# Substitutions in a minibinder against the nitrite reductase small subunit

Target, the nitrite reductase [NAD(P)H] small subunit from Pseudomonadota: MSSWNEVVALENIPVLGSRVFRTADQDIAIFRTRDDSVFALHNSCPHKGGVLSEGIVHGHKVTCPLHNWVINLEDGEAQGADEGHAACFETKVEAGIVFINL

Starting binder, 64 residues: GPDPDDPDTVPPPGSSLAEVMAALIERRARDPAWLRQLERLIEQEADEDMRAFRRAYRAWRRRQ

Computed backbone of the complex, before any changes:
């Protein structure tokens, strides 16, 4: 059973940046894109664990710092010739507050 | 270590893309791994954000 969890105010996520939400099971990176879309991924690159929150956000993508894997923020899928998936979580913004579905 | 995504360093609302990227580079360039990553990324002209990063990076380099 999943549920909505309040995480952070949208204004507190840097544009083209992220915030890390820590749970008992994992760290989740919450990205804010230039158009104020919000995306949540498990904070580890699917290849070998680069920290996605430390990557570079561009468009609706993040480029992992370790091996240049480009991860689509919308679905967690690696782009180009790479194969891999970062777990992604549904997000919503209500009254300026970001929620994730865990 | 520094928190590159610290909201205390977020540009004011209404900032242009160039201003957002200049501020980001000013905060993150002290991290050599991040700077190397940016340098690799800007070799591409895939989208508006990448082109803006390239321009902001070149301006930042001229000030170094």

The site centres on target strand residues L16, I56 and H58, flanked by loops bearing P14, R34 and P65. The binder meets it with an N-terminal loop and three helices. All structures and binding verdicts here come from prediction, not measurement.

Each mutant is compared with the parent sequence, meaning the best design so far. Residues belong to the binder unless identified as the target's.

## 1. L17Y/D47S/D49Y

The predicted verdict on L17Y/D47S/D49Y is strongly detrimental. In the parent, L17 rests against target R34, D47 grazes target H58 and G59, and D49 forms a salt bridge to target R34 and a hydrogen bond to the target G59 backbone. The mutant cannot be placed reliably. Losing the charge pair may contribute, but no substitution is isolated.

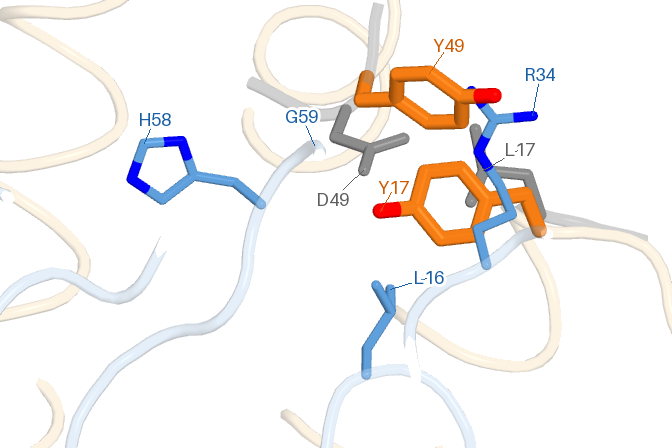
D49Y and L17Y on the parent's pose, with old side chains gray, new ones orange, and target L16, R34, H58 and G59 blue. In every panel, a dashed line is a polar contact in that particular model; some don't hold up in repeat predictions, and the text doesn't count them.

## 2. V10L/D47S/D49Y

V10L/D47S/D49Y is predicted to strongly disfavor binding. Loop residue V10 touches target P14 in the parent, whereas the mutant has no dependable pose. Since L17 is intact here, suspicion falls on the shared D47S/D49Y pair.

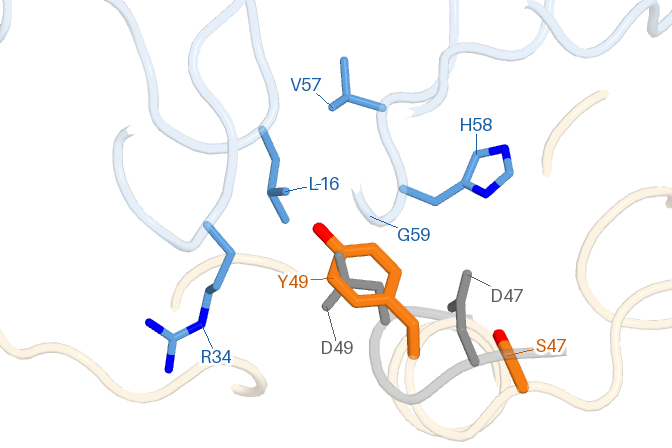
D49Y and D47S beside target L16, R34, V57, H58 and G59.

## 3. Q37L

According to the prediction, Q37L makes the binder better at holding the target. On helix 2, glutamine contacts target I56 and P65 and hydrogen-bonds to the backbone of target T63 and C64. Leucine gives up those bonds but extends the packing to target T63 and N68. The nonpolar fit apparently compensates, even though the D5 backbone also loses its bond to target R19. Q37L is carried forward.

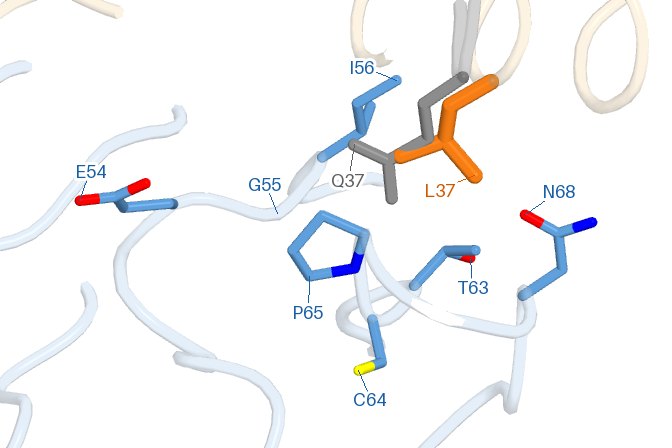
Q37L among target I56, T63, C64, P65 and N68.

## 4. R28Q/L41A/E48Q

R28Q/L41A/E48Q is computed to be highly detrimental. The parent's R28 bonds to the target E54 backbone, L41 lies against target I56, H58 and T63, and E48 pairs with target R34. The mutant sheds both charged groups and nonpolar bulk and yields no trustworthy complex, leaving the individual effects unresolved.

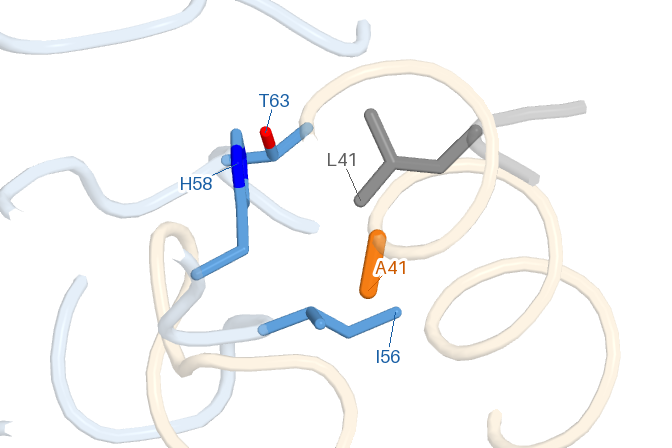
L41A on the parent's pose, near target I56, H58 and T63.

## 5. L41F

L41F, within helix 2, disfavors predicted binding. Phenylalanine meets target I56, H58 and T63 just as leucine does, but nearby L37 loses contact with target N68. The larger, rigid ring may disturb its neighbour while reaching nothing new.

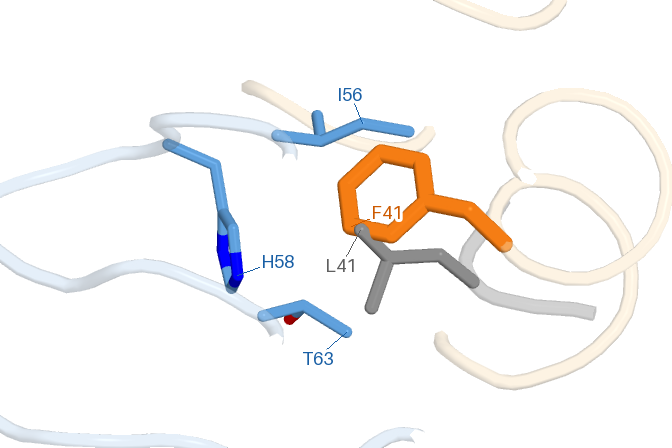
L41F against target I56, H58 and T63.

## 6. D47K

In the prediction, D47K leaves the binder far worse at holding the target. In the current parent, this loop aspartate hydrogen-bonds to target H58. The mutant has no reliable placement, plausibly because lysine removes an acceptor and brings positive charge toward the target's H58 and R34 patch.

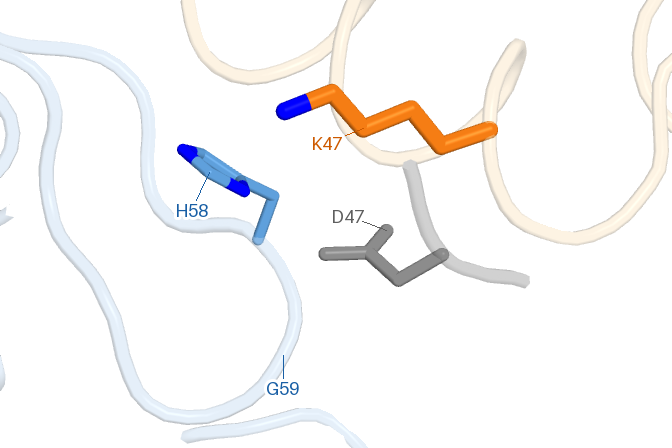
D47K on the parent's pose, beside target H58 and G59.

## 7. W34H

The computed verdict on W34H is severely detrimental. The helix 2 tryptophan covers target I56, whereas histidine only brushes target E54, and the binder shifts. The smaller, more polar ring probably cannot supply the same hydrophobic surface.

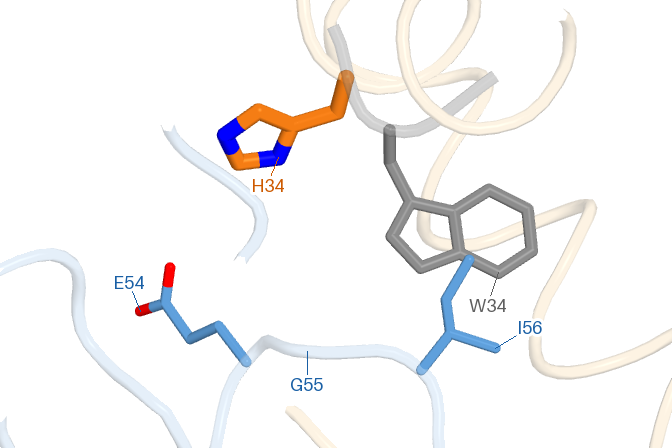
W34H near target E54, G55 and I56.

## 8. D49V

D49V, within helix 3, is expected to disfavor binding heavily. Valine can reproduce neither the salt bridge to target R34 nor the hydrogen bond to the target G59 backbone, and no credible pose emerges. This single substitution suggests that losing D49 could suffice to explain mutants 1 and 2.

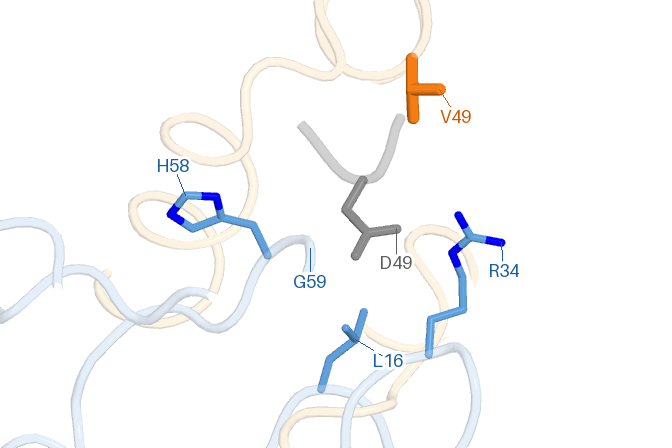
D49V on the parent's pose, with target L16, R34, H58 and G59.

## 9. R28M/L37A/L41I

As modelled, R28M/L37A/L41I makes the binder much worse at holding the target. M28 trades the bond to the target E54 backbone for contact with target I56, A37 retains only target P65, and I41 leaves target I56 and H58 to lie on T63 and N68. The binder shifts, and L38 also loses target I56. Eroded helix 2 packing is a likely, though unisolated, cause.

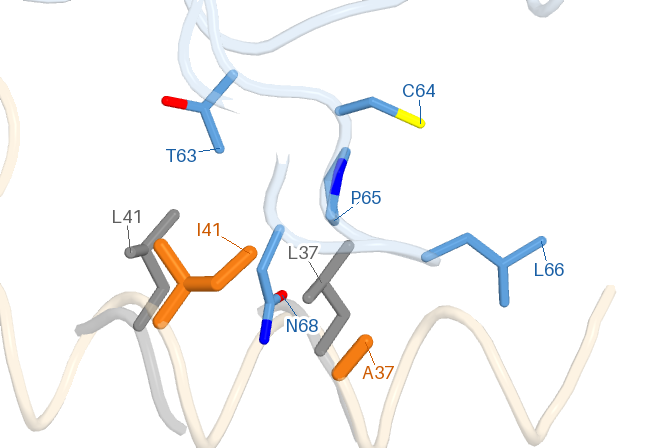
L37A and L41I near target T63, P65 and N68, with the parent laid onto the mutant's pose.

## 10. D49Q

D49Q is predicted to be strongly detrimental. The parent's links from D49 to target R34, H58 and G59 give way to an uncertain pose. Glutamine can hydrogen-bond yet fares like valine, implying that aspartate's charge, its short reach, or both are needed.

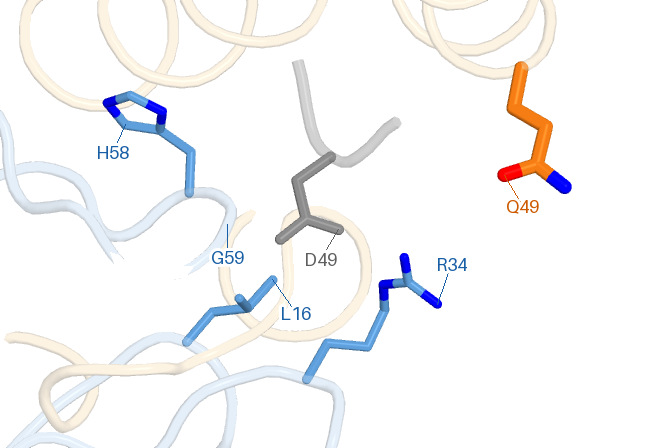
D49Q on the parent's pose, with target L16, R34, H58 and G59.

## 11. L24R

L24R, within helix 1, favors predicted binding. Leucine scarcely reaches target L16, whereas arginine hydrogen-bonds to the backbone of target V15 and L16. Its length and donor groups presumably suit the carbonyls there. D6, D8 and D49 also gain contacts with target R19, P14 and L16, respectively. L24R joins the parent sequence.

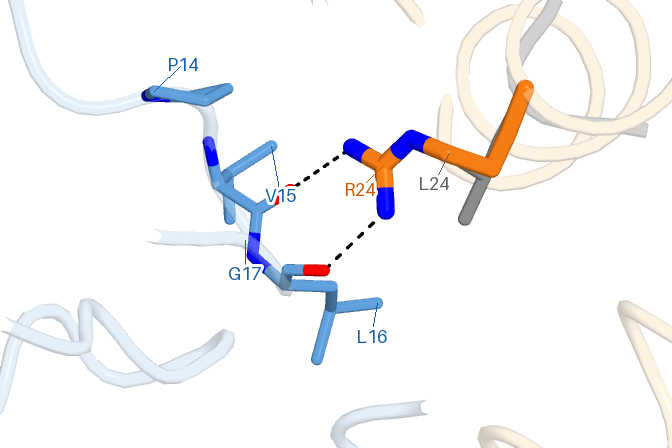
L24R beside target P14, V15, L16 and G17.

## 12. R24P

According to the prediction, R24P makes the binder far worse at holding the target. Proline forfeits the bonds to target V15 and L16, makes no lasting contact, and may also distort helix 1. Elsewhere, E45 loses target H58, and D8 replaces D6 against target R19.

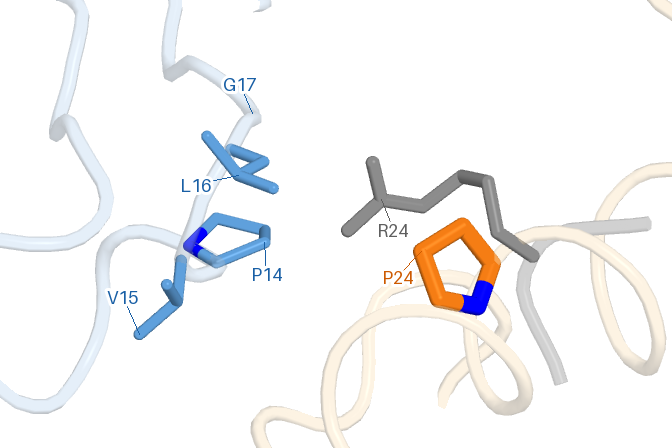
R24P beside target P14, V15, L16 and G17.

## 13. P4Y/D8Q/L37H

The modelled verdict on P4Y/D8Q/L37H is highly detrimental. Y4 newly engages target V7 and F21, and its loop neighbours add contacts, but Q8 loses the aspartate's hold on target P14 and R19. H37 bonds to the target T63 backbone while losing target N68. The new contacts seem not to offset these losses, though the responsible substitution is unknown.

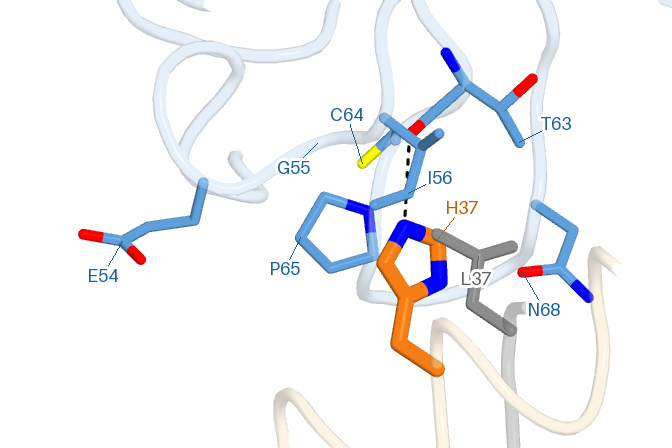
L37H among target I56, T63, C64, P65 and N68.

## 14. V10I

V10I, in the N-terminal loop, has a roughly neutral influence on predicted binding. Isoleucine keeps valine's contacts with target N12 and P14 and adds target I13, apparently to little effect. The parent retains valine.

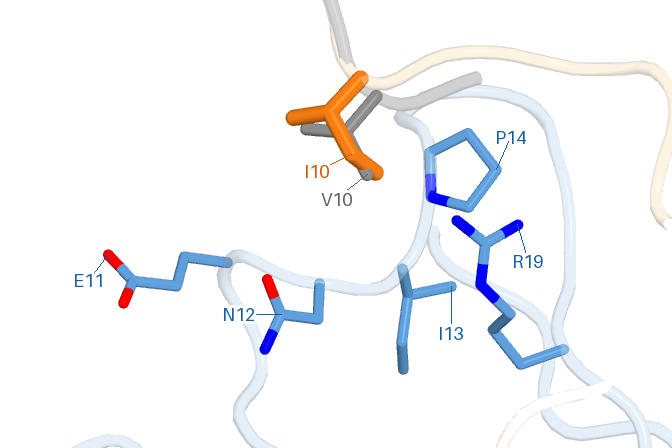
V10I near target N12, I13 and P14.

## 15. V10F

V10F is predicted to make the binder worse at holding the target. Phenylalanine reaches beyond target N12 and P14 to I13 and R19, but D6 loses target R19 and M21 loses target L16. The ring may be too bulky to fit without displacing other contacts.

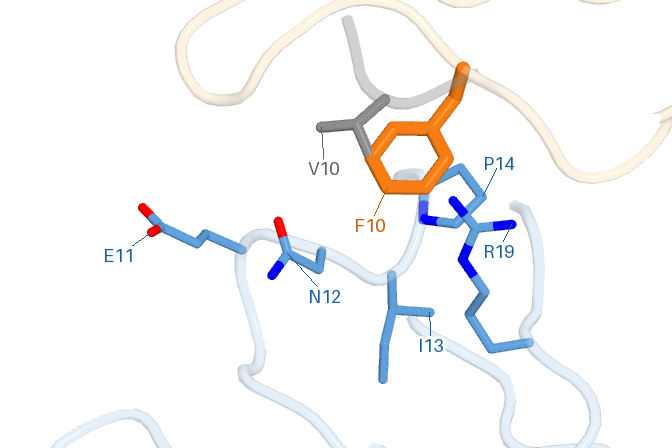
V10F near target N12, I13, P14 and R19.

## 16. D8L

The computed verdict on D8L is essentially inconsequential. Leucine preserves the contact with target P14 and adds target G17. The hydrogen bond to target R19 uses the binder's backbone and survives, which probably explains the tolerance. The parent retains aspartate.

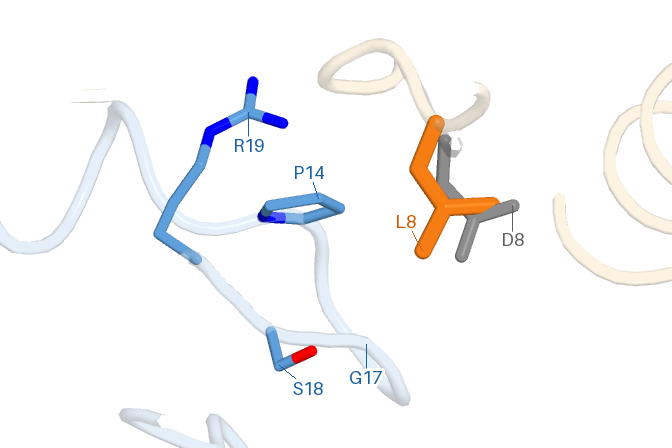
D8L beside target P14, G17, S18 and R19.

## 17. D8L/L17V/L37R

D8L/L17V/L37R strongly disfavors modelled binding. In a shifted pose, L8 disengages, V17 moves from target R34 to V15, and R37 abandons target I56 to lie along P65 and L66. W34 also loses target I56, and R24 its bond to target V15. Because D8L alone is tolerated, L17V, L37R or the combination is the likelier cause.

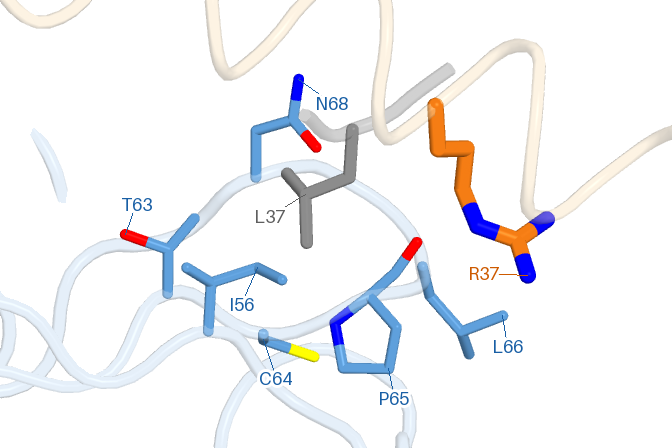
L37R with target I56, P65, L66 and N68.

## 18. T9P/M21L/M50E

In the prediction, T9P/M21L/M50E makes the binder better at holding the target. On helix 3, E50 keeps methionine's contact with target H58 and adds a hydrogen bond to it. P9, like threonine, only skims target P14 and R19, while L21 draws back from target L16. L37 gains target C64 as some N-terminal loop contacts lapse. The new bond is a plausible contributor, but is not tested alone. All three substitutions are carried forward.

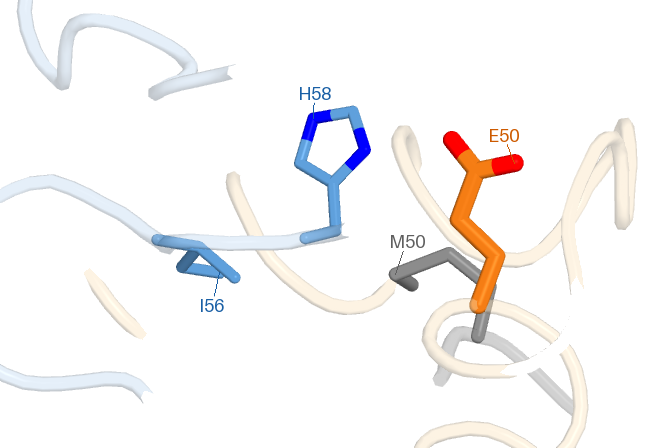
M50E beside target I56 and H58.

## 19. V10E

The predicted verdict on V10E is detrimental. Glutamate touches target N12 as valine does, while L37 loses target C64 and the E48 backbone gains a bond to target R34. These contacts do not clearly explain the result.

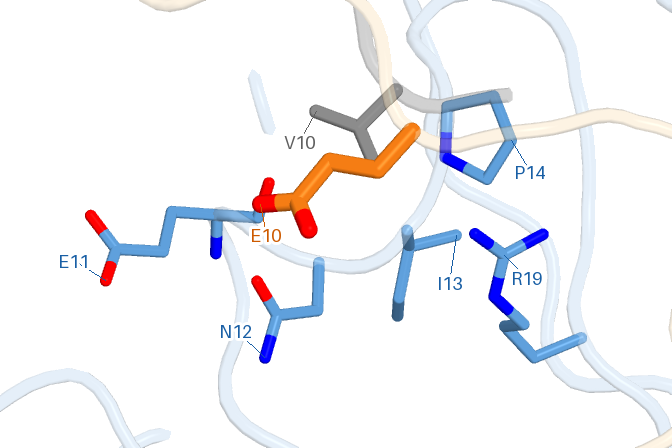
V10E near target E11, N12, I13 and P14.

## The resulting design

The best design is mutant 18, which carries T9P/M21L/L24R/Q37L/M50E relative to the start. It ranks far above the start in predicted binding, and its interface is modelled with confidence.

Final sequence: GPDPDDPDPVPPPGSSLAEVLAARIERRARDPAWLRLLERLIEQEADEDERAFRRAYRAWRRRQ

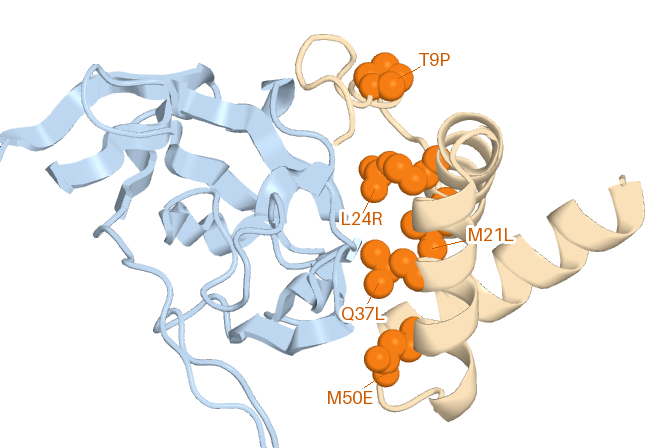
The whole final complex, with the target pale blue, the binder pale orange and side chains that differ from the start as orange spheres.

## What the target wants from a binder

The predictions favor a hydrophobic helix face over target I56, supplied by W34, L37, L38 and L41. Tryptophan outperforms histidine at position 34, and leucine outperforms glutamine at 37 and phenylalanine at 41, suggesting that shape matters alongside hydrophobicity.

Beside this face, they favor an acidic stretch, D47 to E50, facing target R34, H58 and G59. The evidence is firmest for aspartate at 49 and, next, at 47; the glutamates at 48 and 50 are examined only in combinations. At position 24, they favor arginine, a long hydrogen-bond donor that reaches the backbone of target V15 and L16.

The N-terminal loop is more permissive, accepting aspartate or leucine at 8 and valine or isoleucine at 10. The predictions argue against phenylalanine or glutamate at 10, proline at 24, lysine at 47, an uncharged residue at 49, and changes that pull helix 2 away from target I56.